A site built mostly from loops poses an awkward chemical problem, because a binder has to meet exposed backbone, charged side chains and nonpolar patches all within a small area. The target here was a bacterial lipoprotein with a Yx(FWY)xxD motif, and the starting binder was a helical miniprotein of 63 residues. All structures and binding effects below were computed, and none is an experimental result.

Target sequence: MKTITAALAALLLSTAASFAAEAWKEAEVNGTKIYTDANGMTLYTYDKDEKGKTNCYDKCATNWPPLKAKAGAKADDEWSVVDRTDGTKMWAYDGKPVYTFIKDKKAGDVTGDGVAGVWHVVKAD

Starting binder: NPEVERLIAEIDAIQQEIQDQFYERYVEAKAAGASEEELRRLIAEMKPYWDRIDELIARLRAQ

In the starting model, the binder's first helix ran from the target's Y46 and N55, past a helical stretch bearing K59 and N63, to the loops around F101 and V115. The second helix lay against the target's A116 to V118, K48 and E50. Each round changed binder residues in the baseline, the best design up to that point, and was judged against it.

Round 1 tried Y26F/K30R, which was predicted to be deleterious. The binder's Y26 and K30 had hydrogen bonded to the target backbone at G114 and D113, respectively, and Y26 had also rested on G114 and V115. Phenylalanine lacks the hydroxyl, and arginine reshapes the charged tip, but the variant could not be placed reliably and neither change could be blamed alone. The starting design remained the baseline.

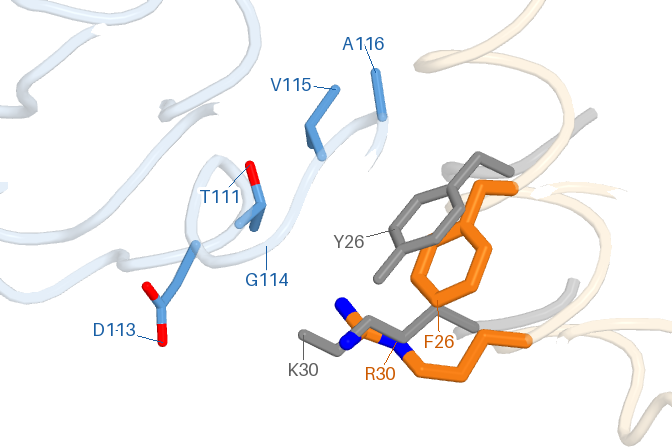
Y26F/K30R laid onto the earlier pose near target D113 to A116, with old side chains gray, new ones orange and target residues blue. Each close-up shows one of several predicted models, with close polar atoms joined by dashes; the text follows the consensus of the predictions, so the two can differ.

In round 2, Q15K/D54N was also expected to hurt, and it was dropped. The binder's Q15 had lain against target Y46 and hydrogen bonded to both that residue and the backbone of N55, while D54 had formed a salt bridge with target K48. Lysine cannot accept a hydrogen bond as an amide can, and asparagine has no charge. Either loss could have mattered, though the model gave no dependable arrangement to inspect.

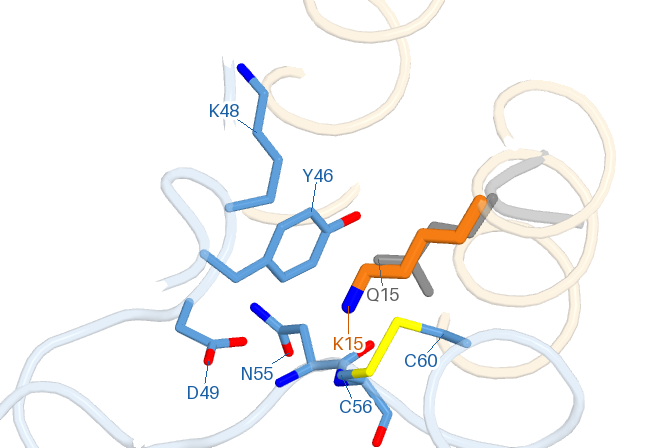
Q15K laid onto the earlier pose, near target Y46, N55 and C60.

Round 3 brought Q19I/W50F, predicted to be strongly beneficial. On the first helix, Q19 had hydrogen bonded to target N63, whereas isoleucine nestled against K59, C60 and N63. On the second, the smaller ring at position 50 kept target K48 and V118, left Y46 and picked up A116. A closer nonpolar fit at one or both positions was a plausible explanation, but their shares could not be separated. Both changes entered the baseline.

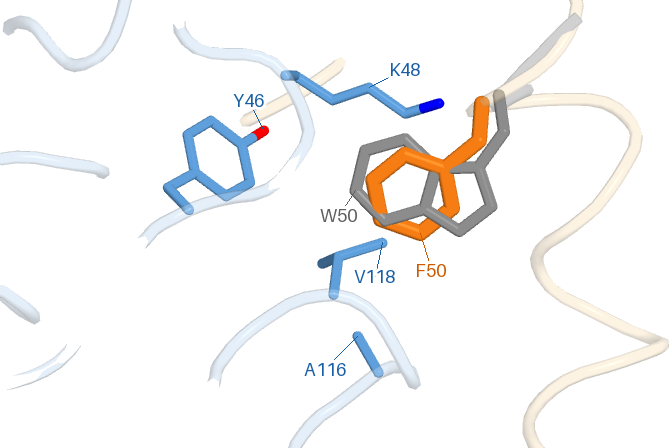
W50F beside target Y46, K48, A116 and V118.

Y23L, in round 4, was expected to help greatly and was carried forward. In the baseline from round 3, the binder's Y23 leaned only on target V115, having lost other contacts seen at the start. Leucine instead met N63, W64 and F101. Its compact, branched side chain probably settled against these target residues more easily than a long ring with a polar tip.

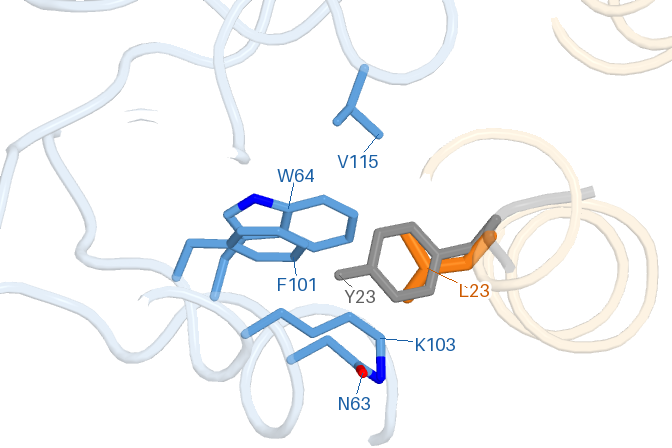
Y23L among target N63, W64, F101, K103 and V115.

For V27N in round 5, the prediction was strongly deleterious, so valine stayed. One helical turn beyond L23, the binder's V27 had sat against target F101 and K103. Asparagine only grazed these and V115, and L23 lost its own contact with F101. A polar amide seemed a poor cover for an aromatic ring and the hydrocarbon stem of a lysine, and the disturbance apparently spread to its neighbor.

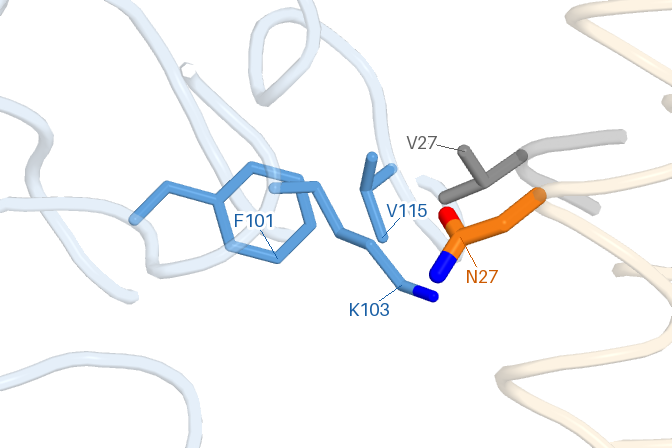
V27N next to target F101, K103 and V115.

Round 6 tested Y26Q, which was predicted to be neutral. Glutamine gave up the ring's packing on target G114, but it stayed against V115 and hydrogen bonded to the backbone of both G114 and A116. The added polar contact may have offset the lost surface, suggesting that this loop could be engaged in more than one way. The baseline kept tyrosine.

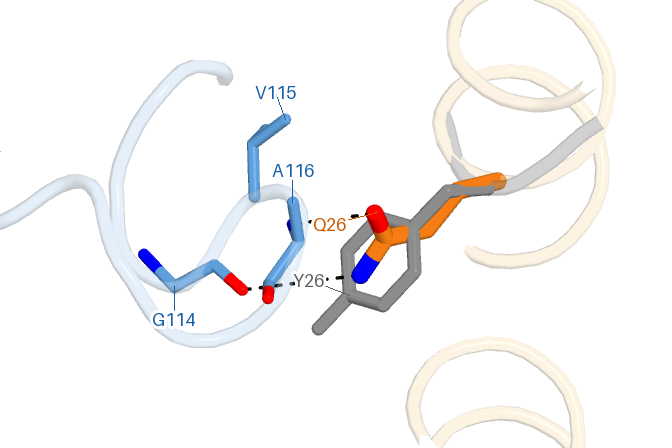
Y26Q along target G114, V115 and A116.

In round 7, Q16A/Y26F was predicted to be beneficial and became the baseline. Alanine at binder position 16 still touched target K59, as glutamine had, and alanine generally favors a helix. F26 gave up the hydrogen bond to target G114 but spread across G114, V115 and A116. Either change could have supplied the gain. Since Y26F had also appeared in round 1, the hydroxyl was evidently dispensable, at least on this later background.

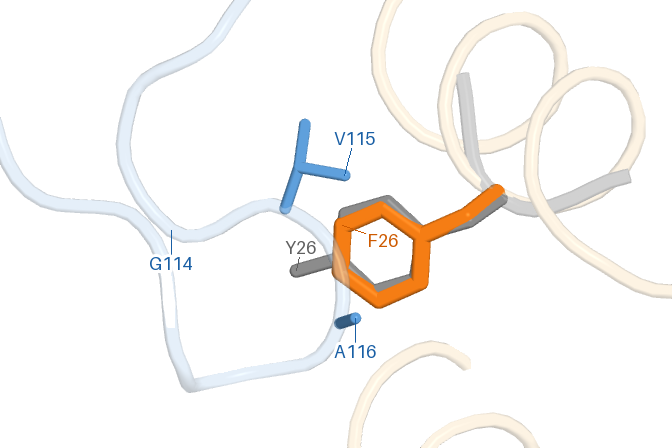
Y26F against target G114, V115 and A116.

V27M followed in round 8 and was expected to make little difference. Methionine preserved the binder's contacts with target F101 and K103 and extended to T111, whose backbone also gained a hydrogen bond from the binder's K30. The contacts did not explain why these additions brought no advantage. Together with round 5, the result suggested that nonpolar character mattered more here than length. V27 was retained.

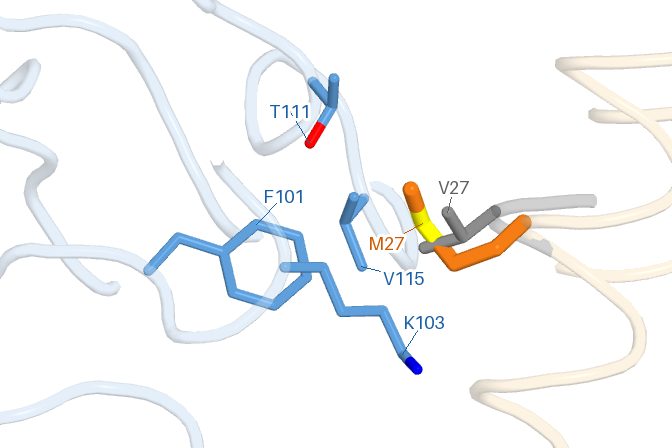
V27M near target F101, K103, T111 and V115.

Round 9 took D54N on its own, and it was predicted to be deleterious. The binder's aspartate had both lain against target K48 and formed a salt bridge with it, while asparagine made only a hydrogen bond. Because the two side chains are nearly the same size, the missing negative charge was the likely cause. This may also have contributed in round 2. Aspartate stayed.

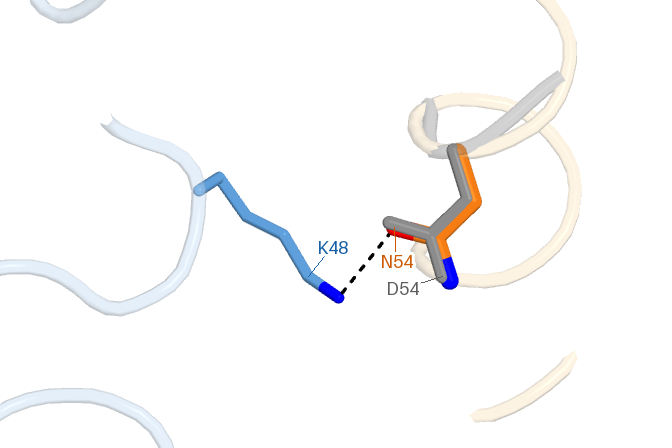
D54N facing target K48.

The prediction for D12Y, in round 10, was neutral. The binder's D12 had sat close to target D58, a pairing of like charges, and tyrosine removed it while making contact with target Y57. Although both effects looked favorable, this end of the interface may have been too exposed to water for them to count. The change was not adopted.

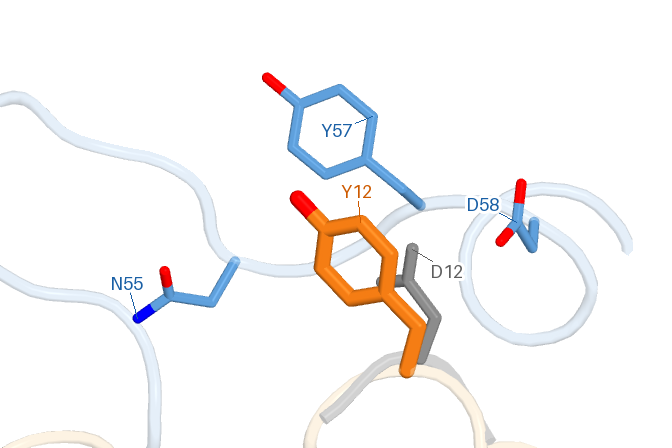
D12Y near target N55, Y57 and D58.

Round 11 combined E24K/D54S, which was expected to hurt badly and was discarded. The binder's E24 and D54 had formed salt bridges with target K103 and K48, respectively. Lysine would put a positive charge opposite the first, and serine would leave the second without its acidic partner. No trustworthy complex emerged, so this electrostatic reading remained an inference about the pair.

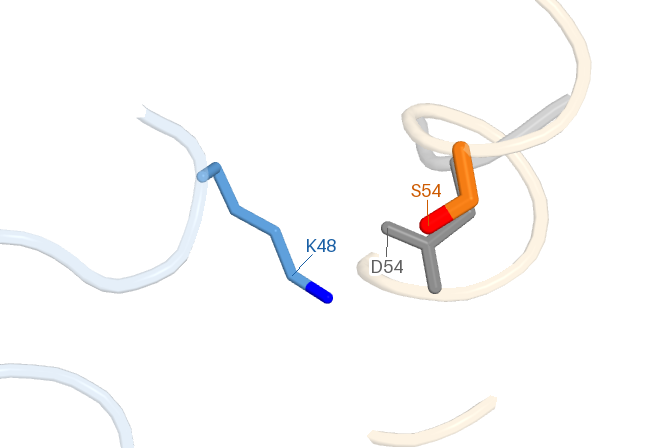
D54S laid onto the earlier pose, opposite target K48.

In round 12, I19R/F26R was predicted to be strongly deleterious, and the baseline stood. The binder's I19 had covered target K59 and C60, and F26 had covered G114 to A116. Both nonpolar side chains became long, charged ones that are costly to bury, one of them beside a target lysine. That could explain the outcome, although the variant's position on the target was too uncertain to assign contacts.

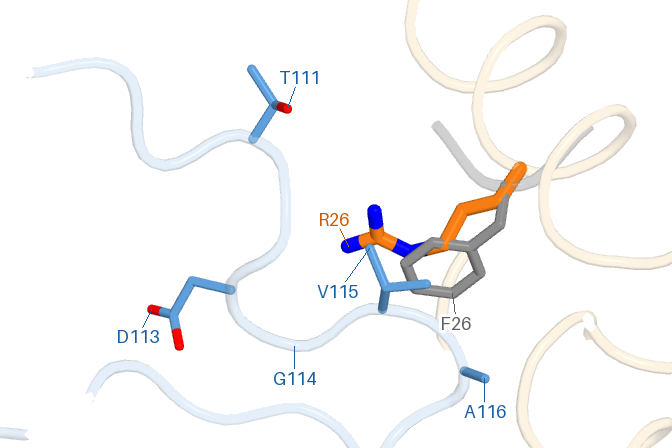
F26R laid onto the earlier pose, by target T111 and D113 to A116.

Q15S/M46Y, the pair in round 13, was expected to hurt severely. Serine was probably too short to reproduce the hydrogen bonds from binder Q15 to target Y46 and N55, or its packing on Y46 and C60. Tyrosine put a rigid ring where the binder's flexible M46 had met target A116, and may have crowded that loop. With no reliable model of the complex, the two effects could not be told apart. Neither change was kept.

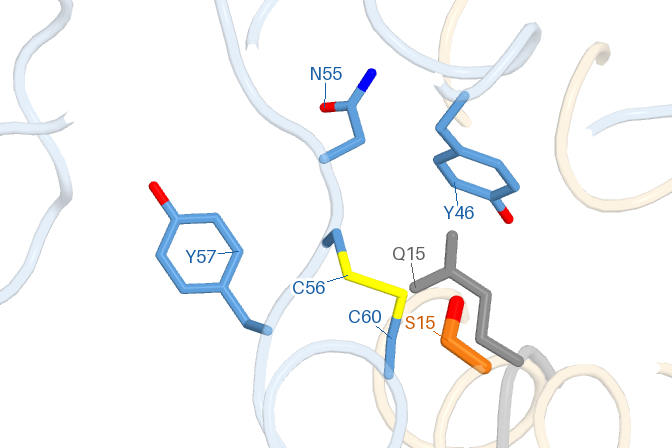
Q15S laid onto the earlier pose, near target Y46, N55 and C60.

Round 14 introduced D20W/F26M, predicted to be highly deleterious. Tryptophan removed the acid with which binder D20 had paired with target K59, and added considerable bulk. Methionine replaced the flat ring over target G114 to A116 with a flexible chain. Here too the binder found no convincing placement, leaving either change a possible cause, and the baseline was unchanged.

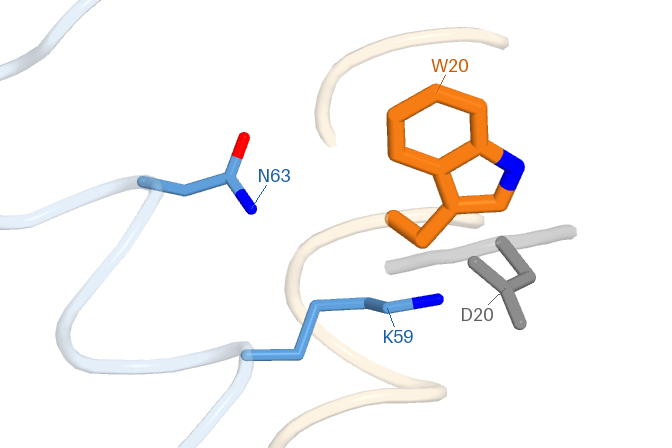
D20W laid onto the earlier pose, beside target K59 and N63.

A single change, F26L, made up round 15 and was expected to hurt substantially. Leucine still touched target V115 and A116 but no longer reached G114, and the binder's L23 and V27 both lost contact with target K103. Tyrosine, glutamine and phenylalanine had all engaged G114, by packing or hydrogen bonding. Reaching that glycine, rather than simply being nonpolar, therefore seemed important for seating this part of the helix. F26 stayed.

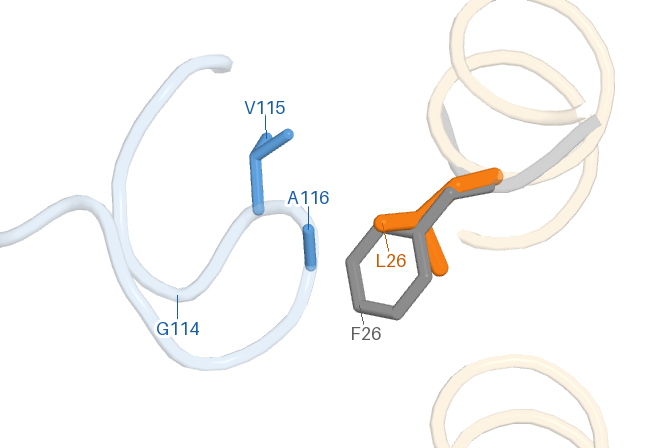
F26L beside target G114, V115 and A116.

In round 16, I19F/F50R was predicted to be strongly deleterious and was set aside. Phenylalanine at binder position 19 touched target N63 in place of K59 and C60. R50 hydrogen bonded to the target's A116 backbone and remained against V118 and K48, but brought a positive charge beside that lysine. Elsewhere, binder L23 traded target N63 for V115, V27 lost K103, and D12 pressed against D58. Bulk at 19, charge at 50 or both may have shifted the binder.

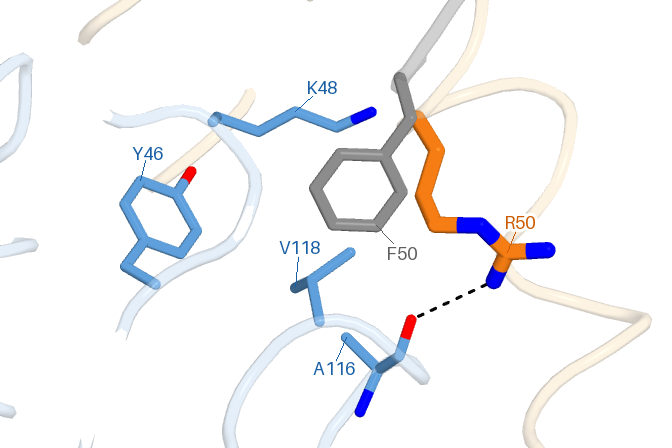
F50R among target Y46, K48, A116 and V118.

Round 17 paired F50G/R61E, with a large deleterious effect predicted. Glycine erased the ring that had lain on target K48, A116 and V118, leaving a backbone hydrogen bond to K48, and it also tends to weaken helices. At binder position 61, a salt bridge with target E50 became a close meeting of two acids. Both changes plausibly carried a cost, which a new contact between binder I19 and target N63 did not offset. Neither was kept.

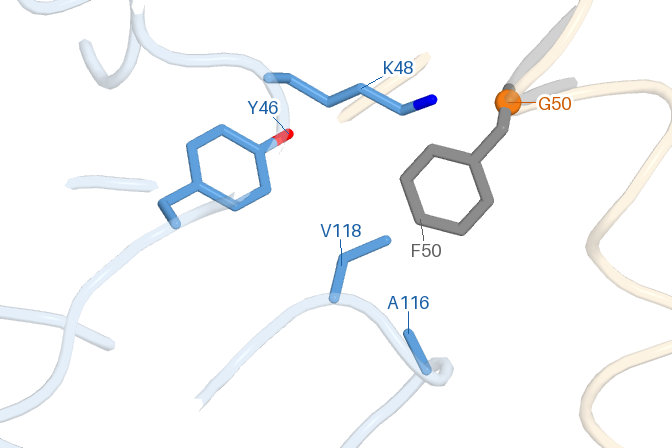
F50G near target Y46, K48, A116 and V118.

The best design overall was the baseline set in round 7, carrying Q16A/Q19I/Y23L/Y26F/W50F. It was predicted to be far better than the start, and its interface was modelled with confidence.

Final binder: NPEVERLIAEIDAIQAEIIDQFLERFVEAKAAGASEEELRRLIAEMKPYFDRIDELIARLRAQ

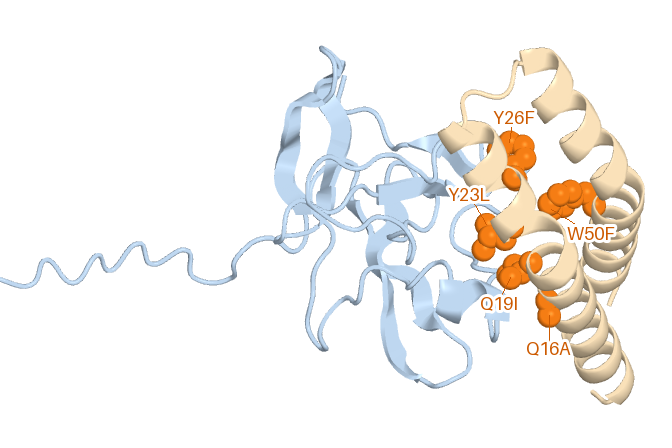
The whole final complex, with the target pale blue, the binder pale orange and the side chains that differ from the start shown as orange spheres.

Taken together, the predictions favored a well-fitted nonpolar center. On the binder, that meant leucine at 23 against target N63, F101 and K103, valine or methionine at 27 against F101 and K103, and a side chain at 26 that reached G114, with phenylalanine in the best design. Isoleucine at 19 over target K59 and C60 and phenylalanine at 50 over K48, A116 and V118 were favored as a pair. Alanine sufficed at binder position 16, and position 12 tolerated either aspartate or tyrosine.

Around this center, the predictions favored keeping complementary polar groups. The clearest case was the acid at binder position 54 facing target K48. Support for binder Q15 at target Y46 and N55, D20 at K59, E24 at K103, K30 at D113 and R61 at E50 came only from combined changes. The binder changes to avoid, by these predictions, were asparagine at 27, leucine at 26 and loss of the charge at 54, and, less certainly, arginine in the nonpolar center, added bulk at 19, 20 or 46, glycine at 50 and reversed charges across a salt bridge.